The target was a putative pterin-4-alpha-carbinolamine dehydratase from Glutamicibacter.

Target sequence: MTSTGPLPRIESGQVPADLPDWMRDDRGLRAAYRFDSSSTALQFIVQVGLRAEQDNRHPHLDWRITTVELRLAPNQPERLSAPEMQLARHISIEASKLDAQVITGNQ

Starting nanobody, numbered sequentially along the chain: EVQLVESGGGLVQPGRSLTLSCAASGFISSFDPMGWYRQAPGKQRELVAAILDKFTAYADSVKGRFTISRDNAKNSIYLQMNSLRPEDTALYYCAKAKDAGAFFFRESDWAYWGQGTQVTVSS

All structures and outcomes here were computed, and none was measured by experiment.

## Round 1: F105->V

With F105->V, the prediction was looser binding than for the starting design, the first parent. In CDR3, F105 had lain against V46, G49 and L50 of a target helix, and the valine variant could not be placed reliably. Glycine leaves a hollow on a helix surface, which valine was probably too short to fill.

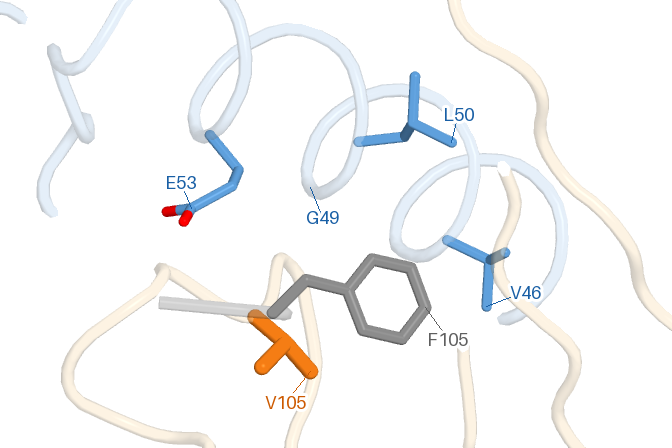
F105->V overlaid on the parent's pose near target V46, G49, L50 and E53, with the old side chain gray, the new one orange and target residues blue. Each close-up shows one of several predicted models, with close polar atoms joined by dashes; the text follows the consensus of the predictions, so the two can differ.

## Round 2: F105->H

For F105->H, binding was expected to fall. Histidine kept a ring where phenylalanine had met target V46, G49 and L50, but no dependable complex emerged. A smaller, more polar ring was apparently a poor match for this nonpolar patch.

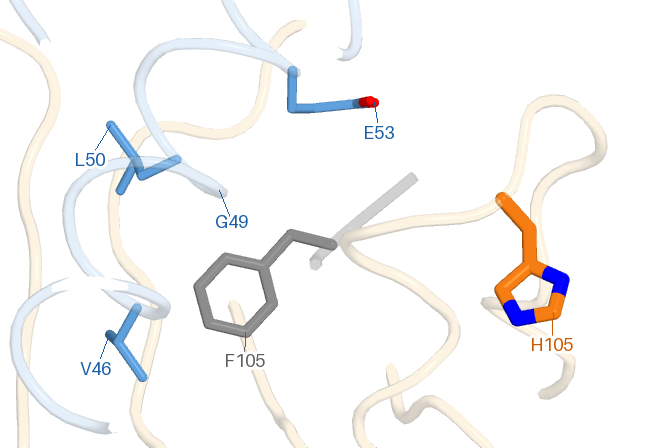
F105->H overlaid on the parent's pose, with target V46, G49, L50 and E53.

## Round 3: E107->R

For the binder carrying E107->R, predicted association was strongly favored over the parent's. In CDR3, E107 had made a backbone hydrogen bond to target E53 while holding its own negative charge close to that glutamate. Arginine kept the bond, removed the like-charge pairing and packed against E53. No salt bridge appeared, so relief of repulsion was the likelier explanation.

Elsewhere, binder E46 gained a hydrogen bond to target Q54, binder F104 reached target I45, and the backbone hydrogen bond to target Q47 passed from binder T56 to Y58. This variant became the parent.

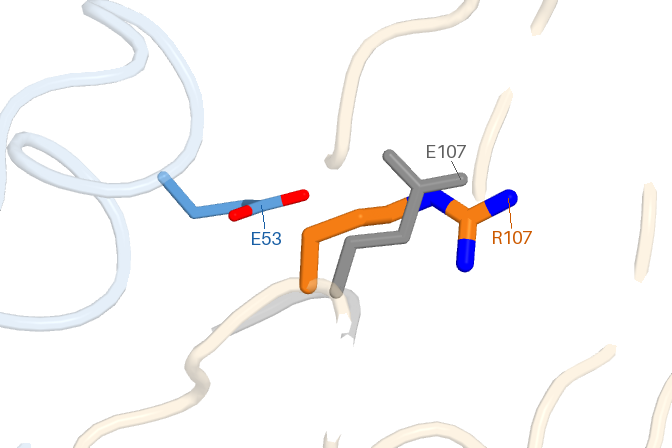
E107->R beside target E53.

## Round 4: F104->H

Relative to the parent, F104->H greatly weakened the modelled association. This CDR3 phenylalanine had contacted target I45, V48, G49, H58, P59 and L61, with a backbone hydrogen bond to H58. The variant had no trustworthy pose, plausibly because burying histidine's polar nitrogens in a largely hydrophobic pocket was costly.

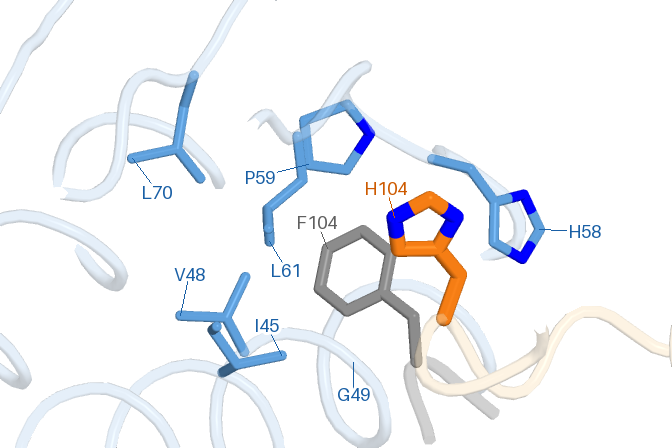
F104->H among target I45, V48, G49, H58, P59 and L61.

## Round 5: A57->L, R106->K and R107->K

Versus the parent, the variant with A57->L, R106->K and R107->K was predicted to be much the weaker binder. In the parent, A57 sat against target V46, Q47 and L50, while binder R106 and R107 met target H58 and E53, respectively. The variant's placement was uncertain. Leucine may have crowded the helix, and the lysines kept the charge but lacked arginine's flat packing surface. These effects could not be separated.

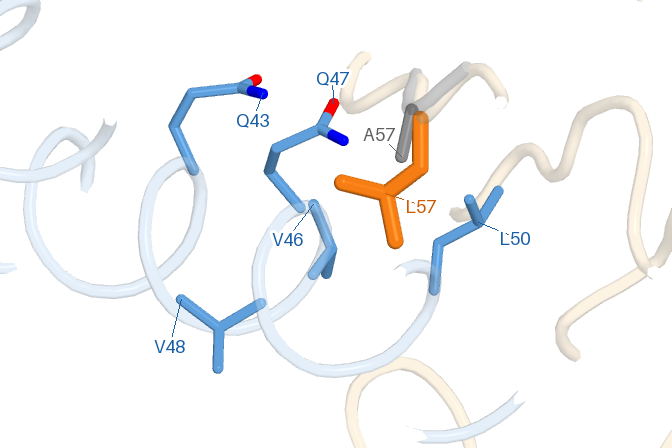
A57->L superimposed on the parent's pose, near target V46, Q47 and L50.

## Round 6: K54->E

Introducing K54->E gave looser predicted binding. In CDR2, K54 had made no persistent contact, and the glutamate only grazed target S39. Binder F55 gained packing on target V46, binder E46 lost its hydrogen bond to target Q54, and the backbone bond to target Q47 returned from binder Y58 to T56. These mixed shifts did not clearly explain the decline.

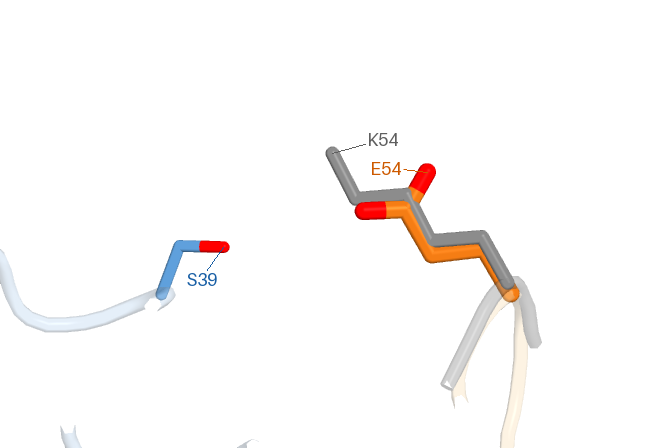
K54->E near target S39.

## Round 7: P33->L, A102->G and A111->I

For P33->L, A102->G and A111->I together, binding was expected to fall sharply. None of the original residues had touched the target steadily, yet the variant found no reliable binding position, so direct contacts offered no explanation. Removing a CDR1 proline while adding flexibility and bulk to CDR3 may have altered the loops' shapes.

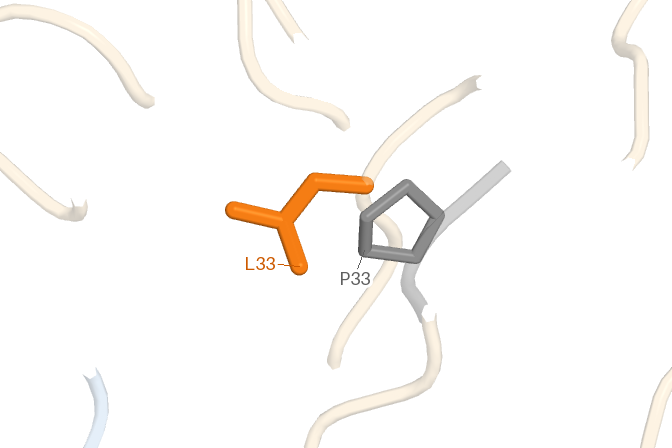
P33->L, with no target residue close enough to be drawn.

## Round 8: F55->R, Y58->S and R106->Y

For the binder carrying F55->R, Y58->S and R106->Y, computed association was heavily disfavored relative to the parent. Binder F55 had covered target S39, L42 and Q43, binder Y58 had made a backbone hydrogen bond to target Q47, and binder R106 had rested on target H58. No convincing complex was obtained. Putting a charge against target L42 was one plausible cause, though no replacement was isolated.

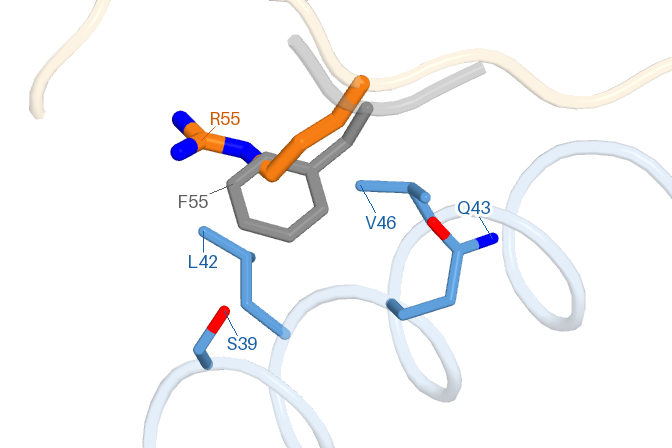
F55->R overlaid on the parent's pose, with target S39, L42, Q43 and V46.

## Round 9: A57->I

Relative to the parent, A57->I severely weakened the predicted association. Alanine's methyl group had fitted against target V46, Q47 and L50, and the isoleucine variant could not be positioned with confidence. Since both residues are nonpolar, size was the likely problem: CDR2 seemed to lie too close to the helix for a branched side chain. That reading also fitted the leucine in round 5.

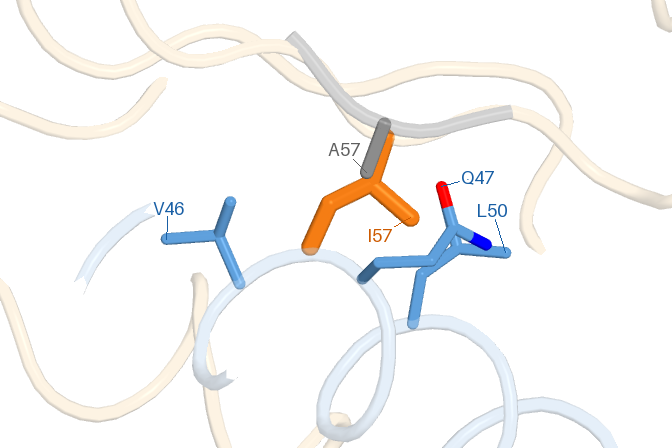
A57->I superimposed on the parent's pose, against target V46, Q47 and L50.

## Round 10: A50->W

Versus the parent, the A50->W variant was predicted to be a far weaker binder. Binder A50, in CDR2, had only brushed target L50, and tryptophan left the complex without a well-defined pose. The light contact apparently did not signal room for a large double ring.

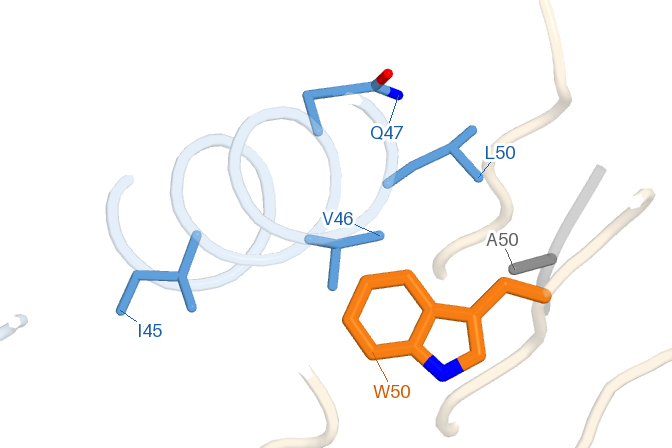
A50->W beside target I45, V46, Q47 and L50.

## Round 11: F105->P

With F105->P, the modelled binding became much looser. The ring that had covered target V46, G49 and L50 was gone, and no credible arrangement was found. Proline also restricts the backbone and lacks an amide hydrogen, so distortion of CDR3 could explain why it cost more than valine or histidine.

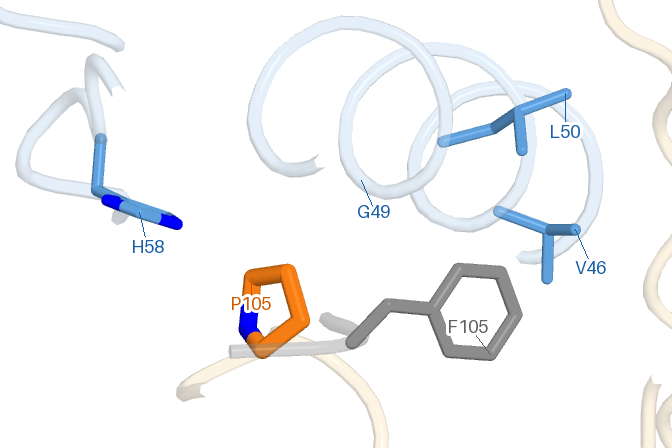
F105->P with target V46, G49, L50 and H58.

## Round 12: Y58->T

For Y58->T, binding was expected to decline. Binder Y58 had formed a backbone hydrogen bond with target Q47, whereas threonine merely skimmed target L50. Binder L52 and F55 gained contact with target V46, but binder F104 lost target V48 and G49, and binder R107 no longer packed against target E53. The pattern suggested a shift in seating that added CDR2 packing at the expense of CDR3.

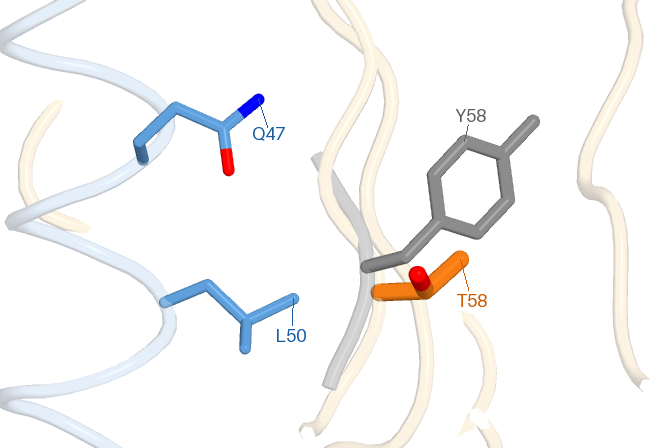
Y58->T near target Q47 and L50.

## Round 13: F104->M

For the binder carrying F104->M, predicted association was favored over the parent's. Methionine gave up target I45 but retained V48, G49, H58, P59 and L61, along with the backbone hydrogen bond to H58. Binder L52 and F55 both gained packing on target V46, the backbone bond to target Q47 moved from binder Y58 to T56, and binder R107 lost its packing on target E53.

A long, flexible, nonpolar chain may have filled the pocket while letting CDR2 settle against the helix. This variant became the parent, carrying M104 alongside R107.

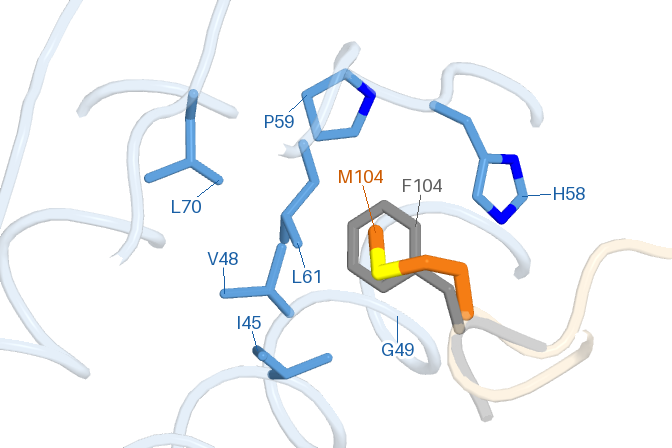
F104->M among target I45, V48, G49, H58, P59 and L61.

## Round 14: M104->L

Relative to the parent, M104->L weakened the computed association. Leucine kept target G49 and L61 and the backbone bond to target H58, but lost the packing on target V48, H58 and P59. Binder T56 also lost its bond to target Q47, and binder A59 its contact with target Q54. A new salt bridge between binder R107 and target E53 did not compensate. The pocket seemed to need reach as well as hydrophobicity.

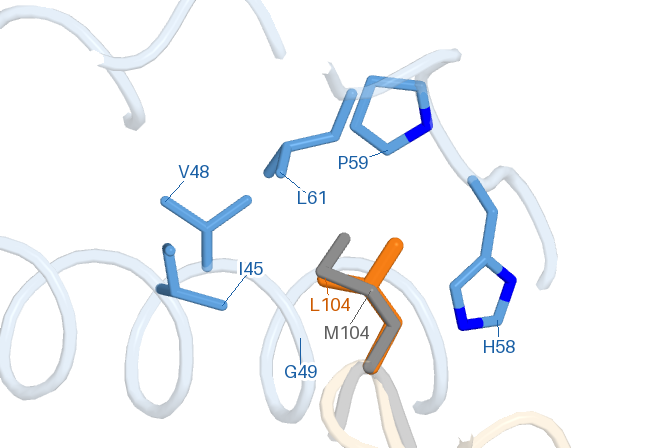
M104->L with target I45, V48, G49, H58, P59 and L61.

## Round 15: F55->D

Versus the parent, the F55->D variant was expected to be the weaker binder by a wide margin. The CDR2 ring had spread across target S39, L42, Q43 and V46, and with aspartate no reliable complex was predicted. A short, charged side chain probably could neither cover the two aliphatic residues nor repay the cost of shedding its water.

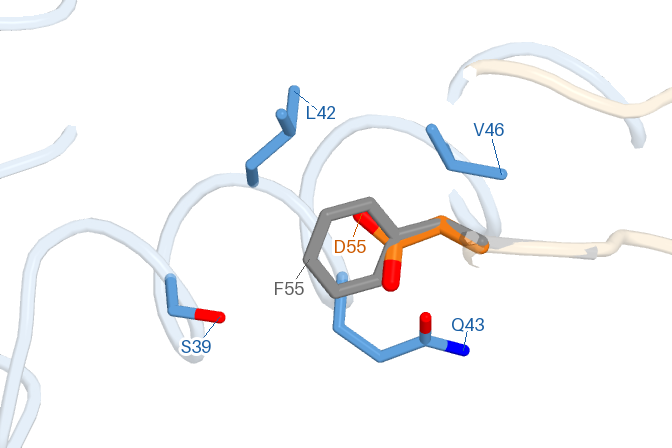
F55->D overlaid on the parent's pose, near target S39, L42, Q43 and V46.

## Round 16: L52->I, T56->M and F103->L

Introducing L52->I, T56->M and F103->L gave tighter predicted binding. In CDR2, I52 preserved the packing on target L42 and V46, and M56 preserved the backbone hydrogen bond to target Q47. In CDR3, F103 had met only target I45, while leucine also reached L61 and W63 in the target's strand. Two hydrogen bonds were lost, from binder E46 to target Q54 and from binder M104 to target H58.

Broader hydrophobic packing by L103 may have outweighed those losses, but none of the three replacements was tested alone. All were carried into the new parent.

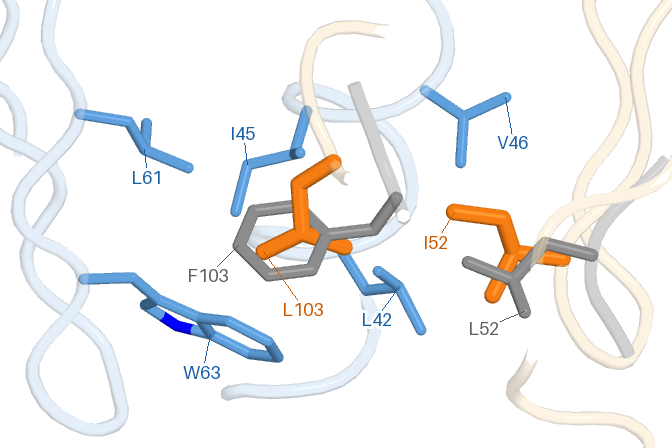
F103->L and L52->I with target L42, I45, V46, L61 and W63.

## Round 17: F105->R

For F105->R, binding was expected to drop steeply. Phenylalanine had still been covering target V46, G49 and L50, and the arginine variant had no dependable placement. Arginine offered ample length, but its charge was probably hard to accommodate on this nonpolar face, even with target E53 nearby.

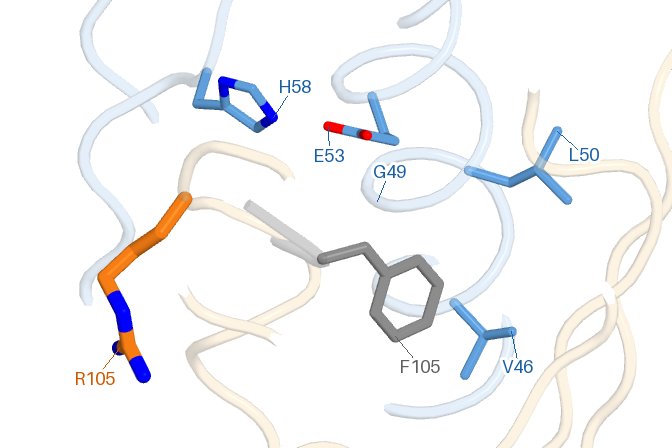
F105->R superimposed on the parent's pose, with target V46, G49, L50, E53 and H58.

## Round 18: I52->E, A57->T and M104->S

For the binder carrying I52->E, A57->T and M104->S, modelled association was strongly disfavored relative to the parent. The variant's pose was unresolved. Glutamate put a charge where isoleucine had met target L42 and V46, threonine added a branch beside target V46, Q47 and L50, and serine lacked methionine's nonpolar reach toward target V48, P59 and L61. Any of these could have contributed.

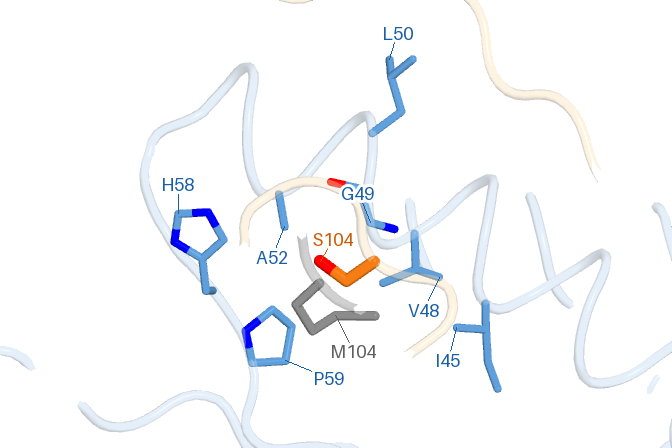
M104->S overlaid on the parent's pose, near target I45, V48, G49, H58 and P59.

## Round 19: A50->W

Relative to the current parent, A50->W greatly weakened the predicted association, as it had in round 10. Binder A50 now lightly touched target V46 as well as L50, and the tryptophan variant again could not be placed securely. The intervening replacements had apparently opened no room for it.

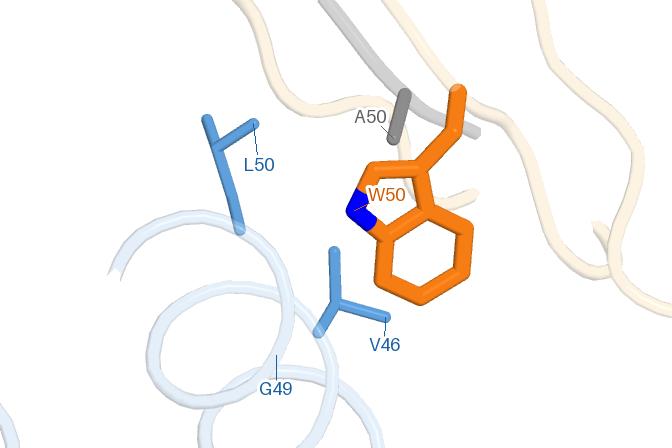
A50->W beside target V46, G49 and L50.

## The best design

The variant from round 16 ranked best overall, differing from the start by L52->I, T56->M, F103->L, F104->M and E107->R. It was predicted to bind far better than the starting design, and its interface was modelled with confidence.

Final sequence: EVQLVESGGGLVQPGRSLTLSCAASGFISSFDPMGWYRQAPGKQRELVAAIIDKFMAYADSVKGRFTISRDNAKNSIYLQMNSLRPEDTALYYCAKAKDAGALMFRRSDWAYWGQGTQVTVSS

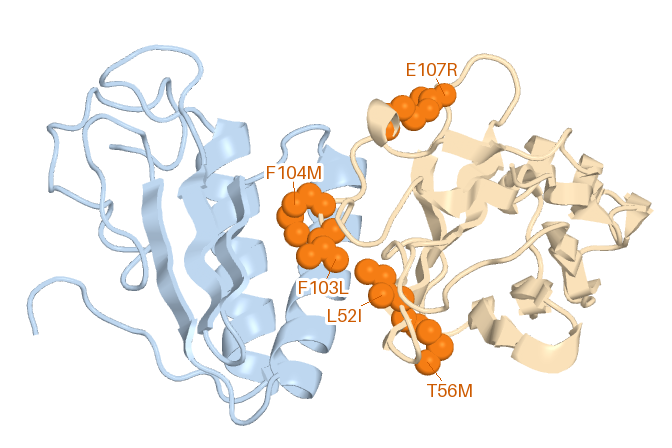
The whole final complex, with the target pale blue, the binder pale orange and the side chains that differ from the start as orange spheres.

## What the target wanted from a binder

The predictions favored nonpolar coverage of the target helix from L42 to L50 and of the neighboring P59, L61 and W63. In CDR3, this meant phenylalanine at 105 over target G49 and a long hydrophobic side chain at 104, where methionine ranked above phenylalanine and leucine. In CDR2, it meant a ring at 55 and a small residue at 57. Aliphatic side chains at binder 52 and 103 completed the patch, although I52, M56 and L103 were supported only as a group.

At the polar edge, the predictions preferred arginine to glutamate at binder 107, beside target E53. Framework Y37 hydrogen-bonded to that same glutamate and framework L47 packed against target L50 and E53, but neither was varied. Binder R106, resting on target H58, was changed only in combinations.

The predictions argued against bulk at binder 50 and 57, charge at 55 and 105, polar or shorter side chains at 104, and proline at 105. They also favored keeping binder K54 over glutamate and Y58 over threonine, even though neither side chain was a main point of contact.